# Reading an Acidic Groove: A Helical Minibinder on a YopX-Domain Protein

The most distinctive feature of this site is a phenylalanine held out on a loop, a greasy aromatic patch beside a surface rich in acid. The target is a YopX protein domain-containing protein from Bacillota, and the binder is a small designed protein of 83 residues. Every structure and every change in binding described here is a computed prediction, not a measurement.

Target sequence: MKTIDVFQCELNKTIPLEYIGSVKYIGESFGVDSLTNDYEYNIVKDDNGDLKVVDDSEEDYLYDLMNPRPTNNSSLGGKFYYVDDPDGILANVGIEEYNN

Starting binder sequence: GLIPVPLTFEEYRHARRIAAKVKRWLKDDYGIDVVSFTFKVYEDDNGDEILIVDYIDVNGRIILVSVNLDKPRRKPTILAIIN

A model of the two together, with the target as the first chain:
């Protein structure tokens, strides 16, 4: 099991979380909380088994992996494409491969 | 004026996420490499919450930025760059 250190602002330190893969975000910047167009983000699994995005804040947050957008619909958001998926987990969720 | 707004932890965490996103914008659009930042939230005359962030770059410059938290589609405004 590969882990990466992920910042936890409540604790003011990093903790190791299971690394699942990485995605590129294509979509609106500034309309989705901490996602920037054309940036890559690590996907981790927390202690509850939830897949979370290590976003611009460097913390893991829960996103709708198939439709990342703000819950209040202030933005159309965008889409994730996987860049690294060593165990096929992101593909199994339905995330398409980044090929461009 | 601006009236200070006390934040819950969840509001603090949300504001920090926005400040971190703006850090990437400063790098991408202005070539500014931020090493640290602090922030506070204020209420303006219209009742909008305004995030004010003090960024410190690798050269010791202070970059002051405002973000209207109630209008998330607006770009941030650089208020000052202090050498």
């Amino acid at each position: 099991m590969k882990t990466i250190d992920v910042f936890q602002c409540e604790l003011n330190k990093t903790i190791p979380l299971e690394y699942i893969g990485s995605v590129k975000y294509i979509g609106e910047s500034f309309g989705v909380d901490s996602l920037t167009n054309d940036y890559e983000y690590n996907i981790v699994k927390d202690d509850n088994g939830d897949l979370k995005v290590v976003d611009d804040s460097e913390e893991d947050y829960l996103y709708d992996l198939m439709n990342p957008r703000p819950t209040n619909n202030s933005s159309l958001g965008g889409k994730f494409y996987y860049v690294d998926d060593p165990d096929g987990i992101l593909a199994n969720v339905g995330i398409e491969e980044y090929n461009n | 004026g601006l009236i200070p707004v006390p934040l819950t932890f969840e509001e603090y965490r949300h504001a920090r996420r926005i400040a971190a996103k703006v850090k990437r914008w400063l790098k991408d659009d202005y070539g500014i490499d931020v090493v640290s930042f602090t922030f506070k939230v204020y209420e303006d005359d219209n009742g909008d919450e305004i995030l004010i962030v003090d960024y410190i770059d690798v050269n010791g410059r202070i970059i002051l930025v405002s973000v209207n938290l109630d209008k998330p589609r607006r770009k941030p405004t650089i208020l000052a760059i202090i050498n």

The exposed aromatic is target Phe30. Around it lie the loop residues Glu28 to Thr36, and beside them strands carrying Tyr39, Tyr41, Asp55, Glu59 and Tyr61. The binder answers mainly with its first helix. Binder Arg13, Arg16, Arg17 and Arg24 form modelled salt bridges with target acids, Lys21 and Trp25 rest against Phe30, and a later loop adds Pro72, Arg73 and Pro76.

Each round starts from the baseline, the best design so far. A substitution is kept only if the predicted binding improves. Each heading names the change, so the reader can pause there and guess.

## 1. Phe9→Met

Per the run, Phe9→Met appears to compromise predicted binding. Phe9 sits on helix 1 of the binder, where its ring lies against target Glu10. Met is also hydrophobic, but it is flexible and has no ring. The model does not place the new side chain reliably, so its contacts are unknown, and the old contact alone does not explain the loss. The baseline keeps Phe9.

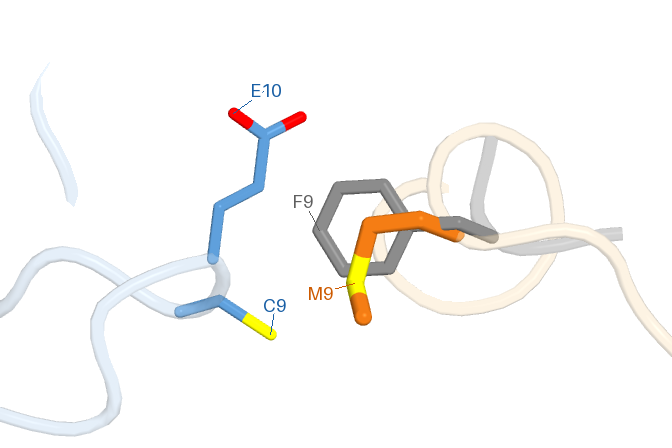
Binder Phe9→Met beside target Cys9 and Glu10, with the old side chain in gray, the new one in orange and the target's residues in blue. Here and below, any dashes link polar atoms that lie close in one sampled model; some don't hold up in repeat predictions, and the text doesn't count them.

## 2. Ala20→Val

Once Ala20→Val is in the sequence, affinity is predicted to be lower. Ala20 is a small residue in the middle of helix 1, lying against target Ser57. Val adds a branched, nonpolar side chain facing a polar neighbor. No dependable placement emerges for it, and the contacts do not say why the prediction falls. Ala20 stays in the baseline.

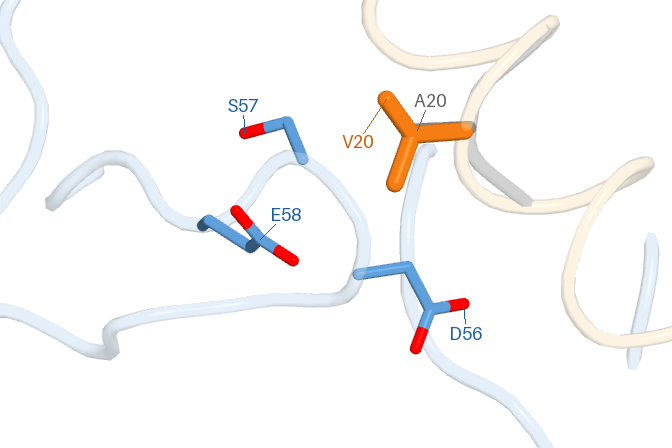
Binder Ala20→Val, laid onto the earlier design's pose, near target Asp56, Ser57 and Glu58.

## 3. Arg24→Glu

The predicted outcome of Arg24→Glu is a large loss of binding to the target. Arg24, on helix 1, lies along target Tyr39 and forms a salt bridge with target Asp56. Glu reverses the charge. The likely reason is that a negative side chain gives up the attraction to Asp56 and puts repulsion in its place, though the variant's own pose is uncertain. The baseline retains Arg24.

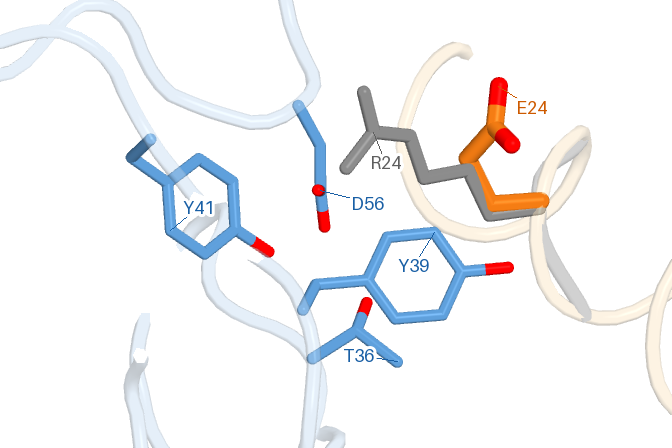
Binder Arg24→Glu, laid onto the earlier design's pose, near target Thr36, Tyr39, Tyr41 and Asp56.

## 4. Arg24→Tyr

Per the run, Arg24→Tyr appears to compromise predicted binding, and by a wide margin. The same position now receives an aromatic side chain, which might in principle suit target Tyr39. But Tyr is neutral, so it cannot replace the salt bridge with target Asp56, and that missing charge probably matters. Where the new ring would settle is unclear. Arg24 remains.

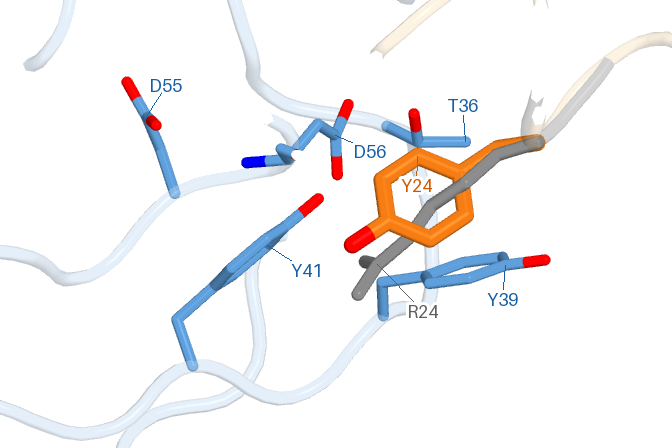
Binder Arg24→Tyr, laid onto the earlier design's pose, near target Thr36, Tyr39, Tyr41, Asp55 and Asp56.

## 5. Arg13→Tyr + Ala20→Arg + Val22→Ile

Once Arg13→Tyr, Ala20→Arg and Val22→Ile are in the sequence together, affinity is predicted to be far lower. All three positions are on helix 1. In the baseline, Arg13 forms a salt bridge with target Glu59 and a hydrogen bond with target Tyr61, Ala20 rests on target Ser57, and Val22 makes only slight contact with target Phe30. Losing the positive charge at position 13 may contribute, but the substitutions arrive together and none can be singled out. None is kept.

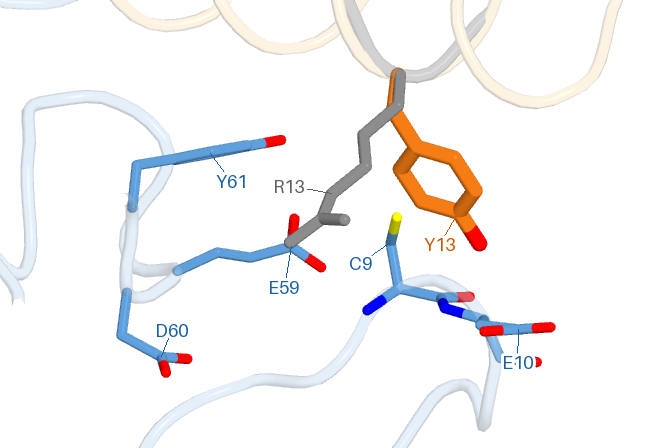
Binder Arg13→Tyr, laid onto the earlier design's pose, near target Cys9, Glu10, Glu59, Asp60 and Tyr61.

## 6. Arg24→Lys

The predicted outcome of Arg24→Lys is a loss of binding to the target, plain but not among the large ones. Lys keeps the positive charge that Arg24 offers to target Asp56, yet it is a slimmer side chain with a smaller polar head. Charge alone therefore seems not to be enough here. The model gives no reliable new contacts to show what is missing. The baseline still carries Arg24.

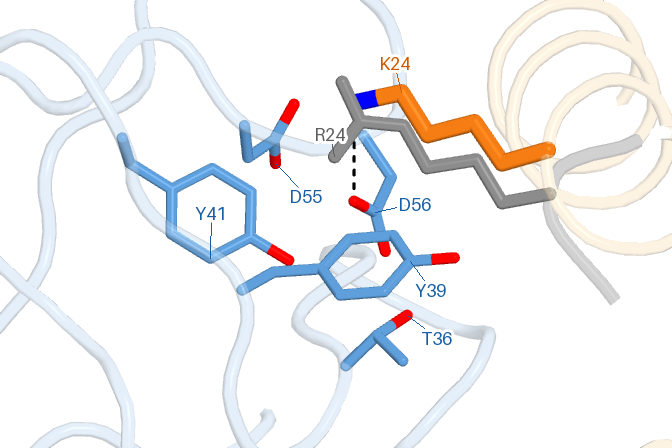
Binder Arg24→Lys near target Thr36, Tyr39, Tyr41, Asp55 and Asp56.

## 7. Arg13→Met

Per the run, Arg13→Met appears to compromise predicted binding severely. This substitution is made alone, so the effect belongs to position 13. Arg13 bridges to target Glu59 and both touches and hydrogen-bonds target Tyr61. Met is of fair length but uncharged, and the loss of positive charge beside an acid is the likeliest cause. Its own placement is not dependable. Arg13 stays.

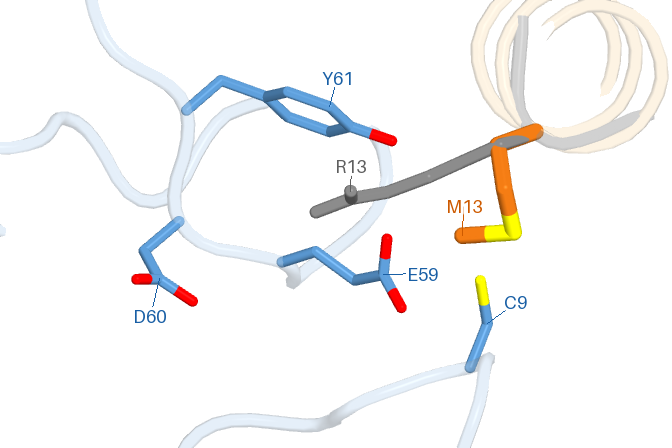
Binder Arg13→Met, laid onto the earlier design's pose, near target Cys9, Glu59, Asp60 and Tyr61.

## 8. Lys21→Arg

Once Lys21→Arg is in the sequence, affinity is predicted to be far lower. Lys21, on helix 1, lies among target Ser29, Phe30, Ser34 and Asp56, and its side chain hydrogen-bonds to the backbone of target Leu35. Arg has the same charge but a broader, bulkier head. That extra size may be hard to fit among so many neighbors, though no trustworthy pose confirms it. Lys21 remains in the baseline.

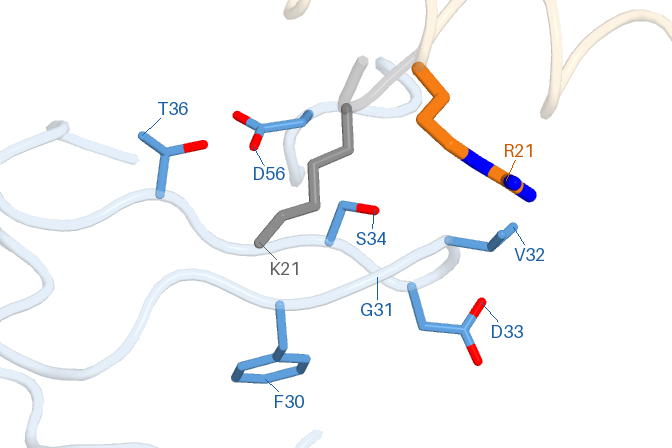
Binder Lys21→Arg near target Phe30, Gly31, Val32, Asp33, Ser34, Thr36 and Asp56.

## 9. His14→Tyr

The predicted outcome of His14→Tyr is a gain in binding to the target. Position 14 is on helix 1, and both His and Tyr make only glancing contact with target Asp33. The clearer changes are elsewhere: binder Tyr12 now lies against target Cys9, Lys75 reaches target Phe30, and the side chain of Lys21 hydrogen-bonds to the backbone of target Val32 while giving up its contact with Phe30. Why a change at position 14 brings these about is not evident. Tyr14 enters the baseline.

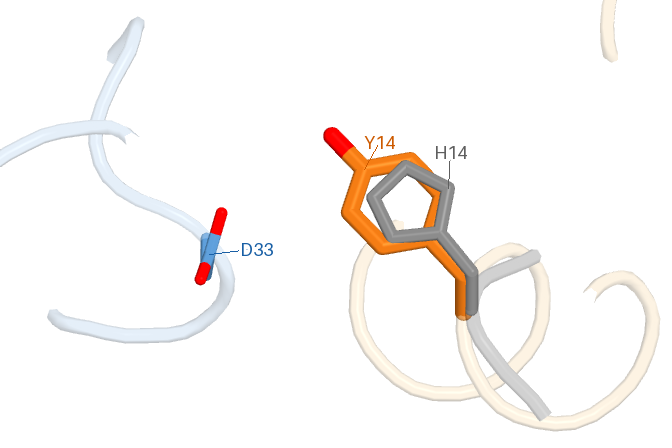
Binder His14→Tyr near target Asp33.

## 10. Arg13→Gln + Tyr14→Arg + Arg24→Lys

Per the run, Arg13→Gln, Tyr14→Arg and Arg24→Lys together appear to compromise predicted binding heavily. Gln is polar but neutral, so it cannot keep the salt bridge from position 13 to target Glu59. Arg at 14 puts a positive charge near target Asp33, and Lys at 24 replaces the Arg that holds target Asp56 and now also hydrogen-bonds target Tyr41. The lost charge at 13 is a plausible factor, but the shares cannot be separated. The baseline is unchanged.

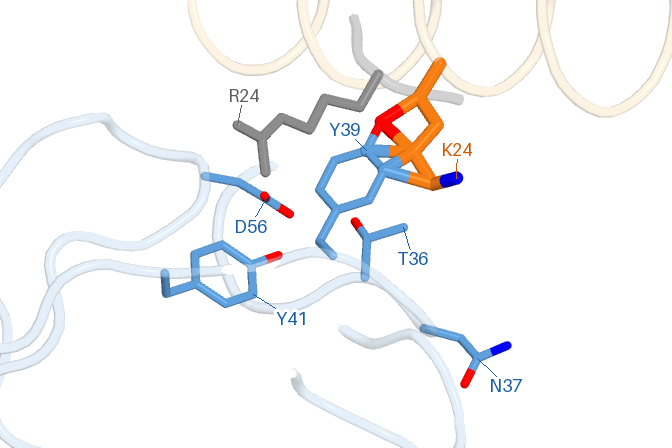
Binder Arg24→Lys near target Thr36, Asn37, Tyr39, Tyr41 and Asp56.

## 11. Tyr14→His + Ala20→Tyr + Lys75→Leu

Once Tyr14→His, Ala20→Tyr and Lys75→Leu are in the sequence together, affinity is predicted to be far lower. The first returns position 14 to its original residue. The second puts a large aromatic where Ala20 lies against target Asp56 and Ser57. The third removes a positive charge from a loop residue that touches target Phe30. With no reliable pose for any of them, the contacts leave the cause open. All three are dropped.

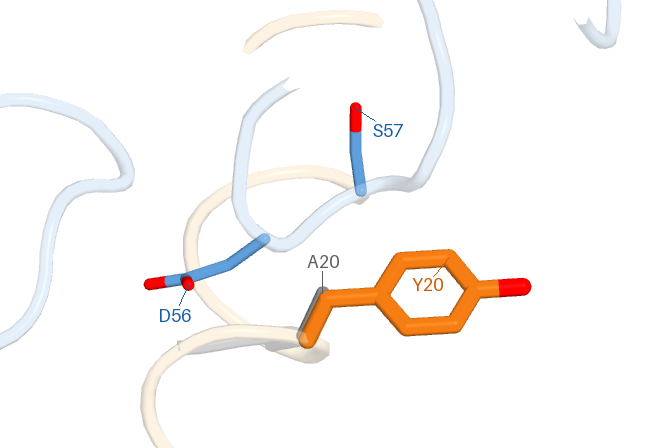
Binder Ala20→Tyr, laid onto the earlier design's pose, near target Asp56 and Ser57.

## 12. Phe9→Thr + Tyr14→His + Arg24→Pro

The predicted outcome of Phe9→Thr, Tyr14→His and Arg24→Pro together is a large loss of binding to the target. Thr is small and polar where Phe9 covers target Cys9 and Glu10. Pro at 24 removes the charge that meets target Asp56, and proline is also a poor fit within a helix. That makes it a strong suspect, but only a suspect, since the three are tested together. The baseline keeps Phe9, Tyr14 and Arg24.

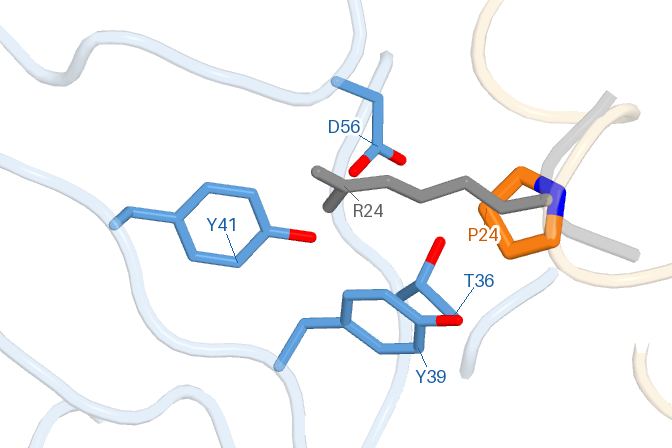
Binder Arg24→Pro, laid onto the earlier design's pose, near target Thr36, Tyr39, Tyr41 and Asp56.

## 13. Arg13→Lys + Arg74→Glu

Per the run, Arg13→Lys and Arg74→Glu together appear to boost predicted binding. Lys13 gives up the contacts with target Glu59 and Tyr61 and lies against target Cys9 instead. On the loop, residue 74 brushes target Phe30 before and after. Tyr14 now rests more firmly on target Asp33, while Tyr12, Arg16 and Arg17 each lose a contact. Lys does keep a positive charge in an acidic neighborhood, which may be why it is tolerated, but the gain belongs to the pair. Both join the baseline.

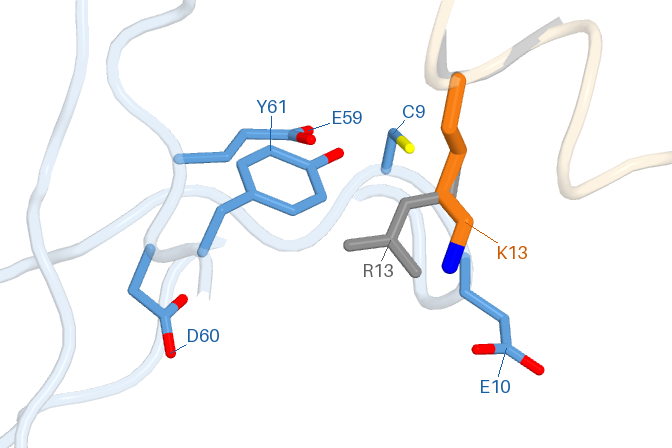
Binder Arg13→Lys near target Cys9, Glu10, Glu59, Asp60 and Tyr61.

## 14. Tyr14→His + Ile62→Thr

Once Tyr14→His and Ile62→Thr are in the sequence together, affinity is predicted to be far lower. Tyr14 lies against target Asp33, and His offers a smaller ring. Ile62 is on a strand of the binder and has no steady contact with the target, so any harm from Thr there would have to be indirect, perhaps from placing a polar residue where a greasy one supports the fold. The two effects cannot be divided. Tyr14 and Ile62 stay.

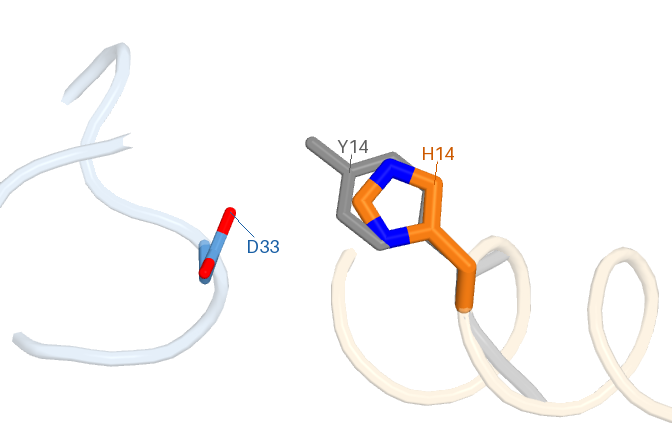
Binder Tyr14→His, laid onto the earlier design's pose, near target Asp33.

## 15. Ala20→Tyr

The predicted outcome of Ala20→Tyr is a gain in binding to the target. The residue touches target Asp56 and Ser57 both before and after, but Tyr brings a larger surface and a polar hydroxyl, which may suit these polar neighbors. Arg16 also regains contact with target Phe7, and Lys21 settles against target Asp33. This same substitution was part of the failed trio in round 11, so its partners there are the likelier source of that loss, although the baseline has changed since. Tyr20 is carried forward.

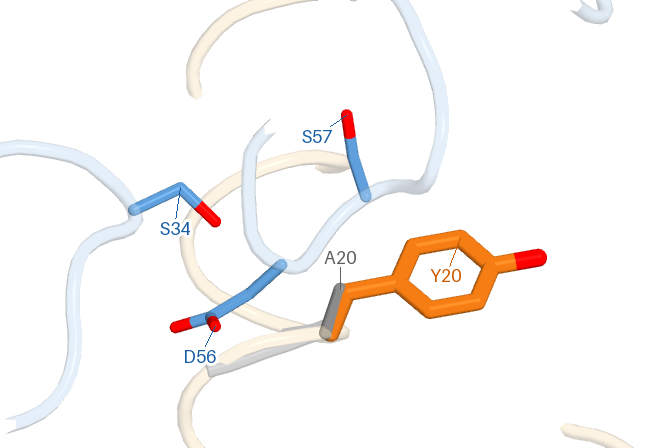
Binder Ala20→Tyr near target Ser34, Asp56 and Ser57.

## 16. Arg17→Thr

Per the run, Arg17→Thr appears to compromise predicted binding severely. Arg17 is at the heart of helix 1's contact with the target. It forms salt bridges with target Asp33 and Asp55, hydrogen-bonds target Tyr63, and lies along Ser34, Ser57 and Tyr61, while its backbone hydrogen-bonds to Ser34. Thr is short and neutral, so it can form neither salt bridge, which probably accounts for much of the drop. Arg17 stays.

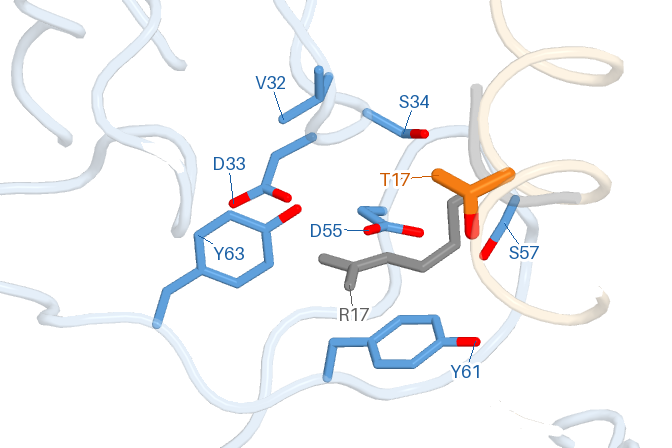
Binder Arg17→Thr near target Val32, Asp33, Ser34, Asp55, Ser57, Tyr61 and Tyr63.

## 17. Phe9→Met + Asp33→Glu + Val34→Ile

Once Phe9→Met, Asp33→Glu and Val34→Ile are in the sequence together, affinity is predicted to be higher. Met9 keeps its contact with target Glu10 but leaves target Cys9, which Arg16 now touches. Lys13 gains a salt bridge with target Glu10, an attraction of opposite charges that may help. Binder residues 33 and 34 are on a loop with no steady target contact, and both changes are conservative. Phe9→Met lowered the prediction when made alone in the starting design, so its value seems to depend on its surroundings. All three enter the baseline.

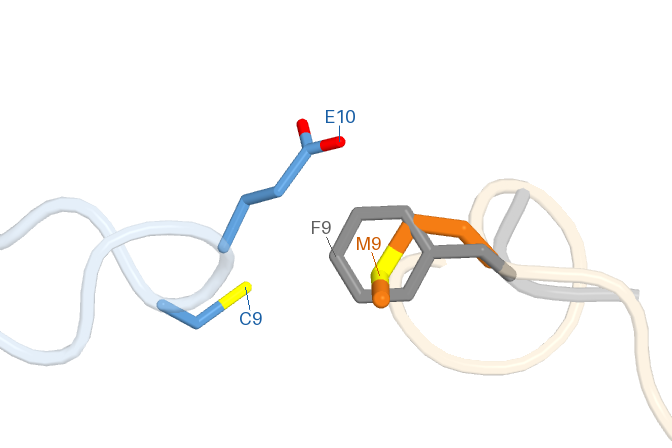
Binder Phe9→Met near target Cys9 and Glu10.

## The best design

The last baseline is the overall best, with a large predicted improvement over the start. It carries Phe9→Met, Arg13→Lys, His14→Tyr, Ala20→Tyr, Asp33→Glu, Val34→Ile and Arg74→Glu.

Final binder sequence: GLIPVPLTMEEYKYARRIAYKVKRWLKDDYGIEIVSFTFKVYEDDNGDEILIVDYIDVNGRIILVSVNLDKPREKPTILAIIN

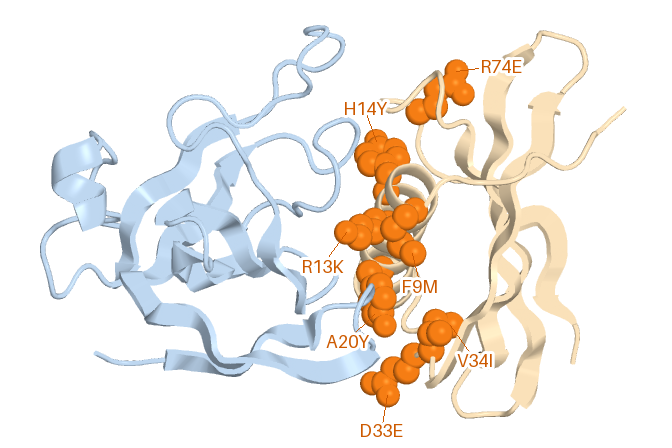
The whole final complex, with the target in pale blue, the binder in pale orange and the side chains that differ from the start shown as orange spheres.

## What this target wants from a binder

The predictions favor a helix that sets positive side chains against the target's acids. Position 17 calls for Arg, which reaches target Asp33 and Asp55; the short, neutral Thr costs a great deal. Position 24 also calls for Arg, facing target Asp56 and Tyr39. Glu, Tyr and Lys each lower the prediction when tried alone, so the charge is needed but does not suffice. Position 13 wants a positive charge near target Glu10 and Glu59: Met alone is a large loss, while Lys is accepted in company with Arg74→Glu. Arg16, never varied, bridges to target Glu59 in the final model.

Position 21 favors Lys, whose side chain hydrogen-bonds to the target's loop backbone. Even Arg is heavily penalized there, so matching the charge is no guarantee.

Tyr serves well at positions 14 and 20, beside target Asp33 and beside Asp56 and Ser57. Each gains on its own. Val at 20 does not, and every set that returns 14 to His does badly, though always with other changes present. Position 9 is less settled, since Met loses alone and gains only in company.

Around target Phe30, the final model gathers Trp25, Lys75 and Pro76, with Arg73 bridging to target Glu28 nearby. These are sensible contacts to preserve, but they are largely untested. What the predictions most clearly advise against is removing or reversing positive charge along the helix where it faces the acids.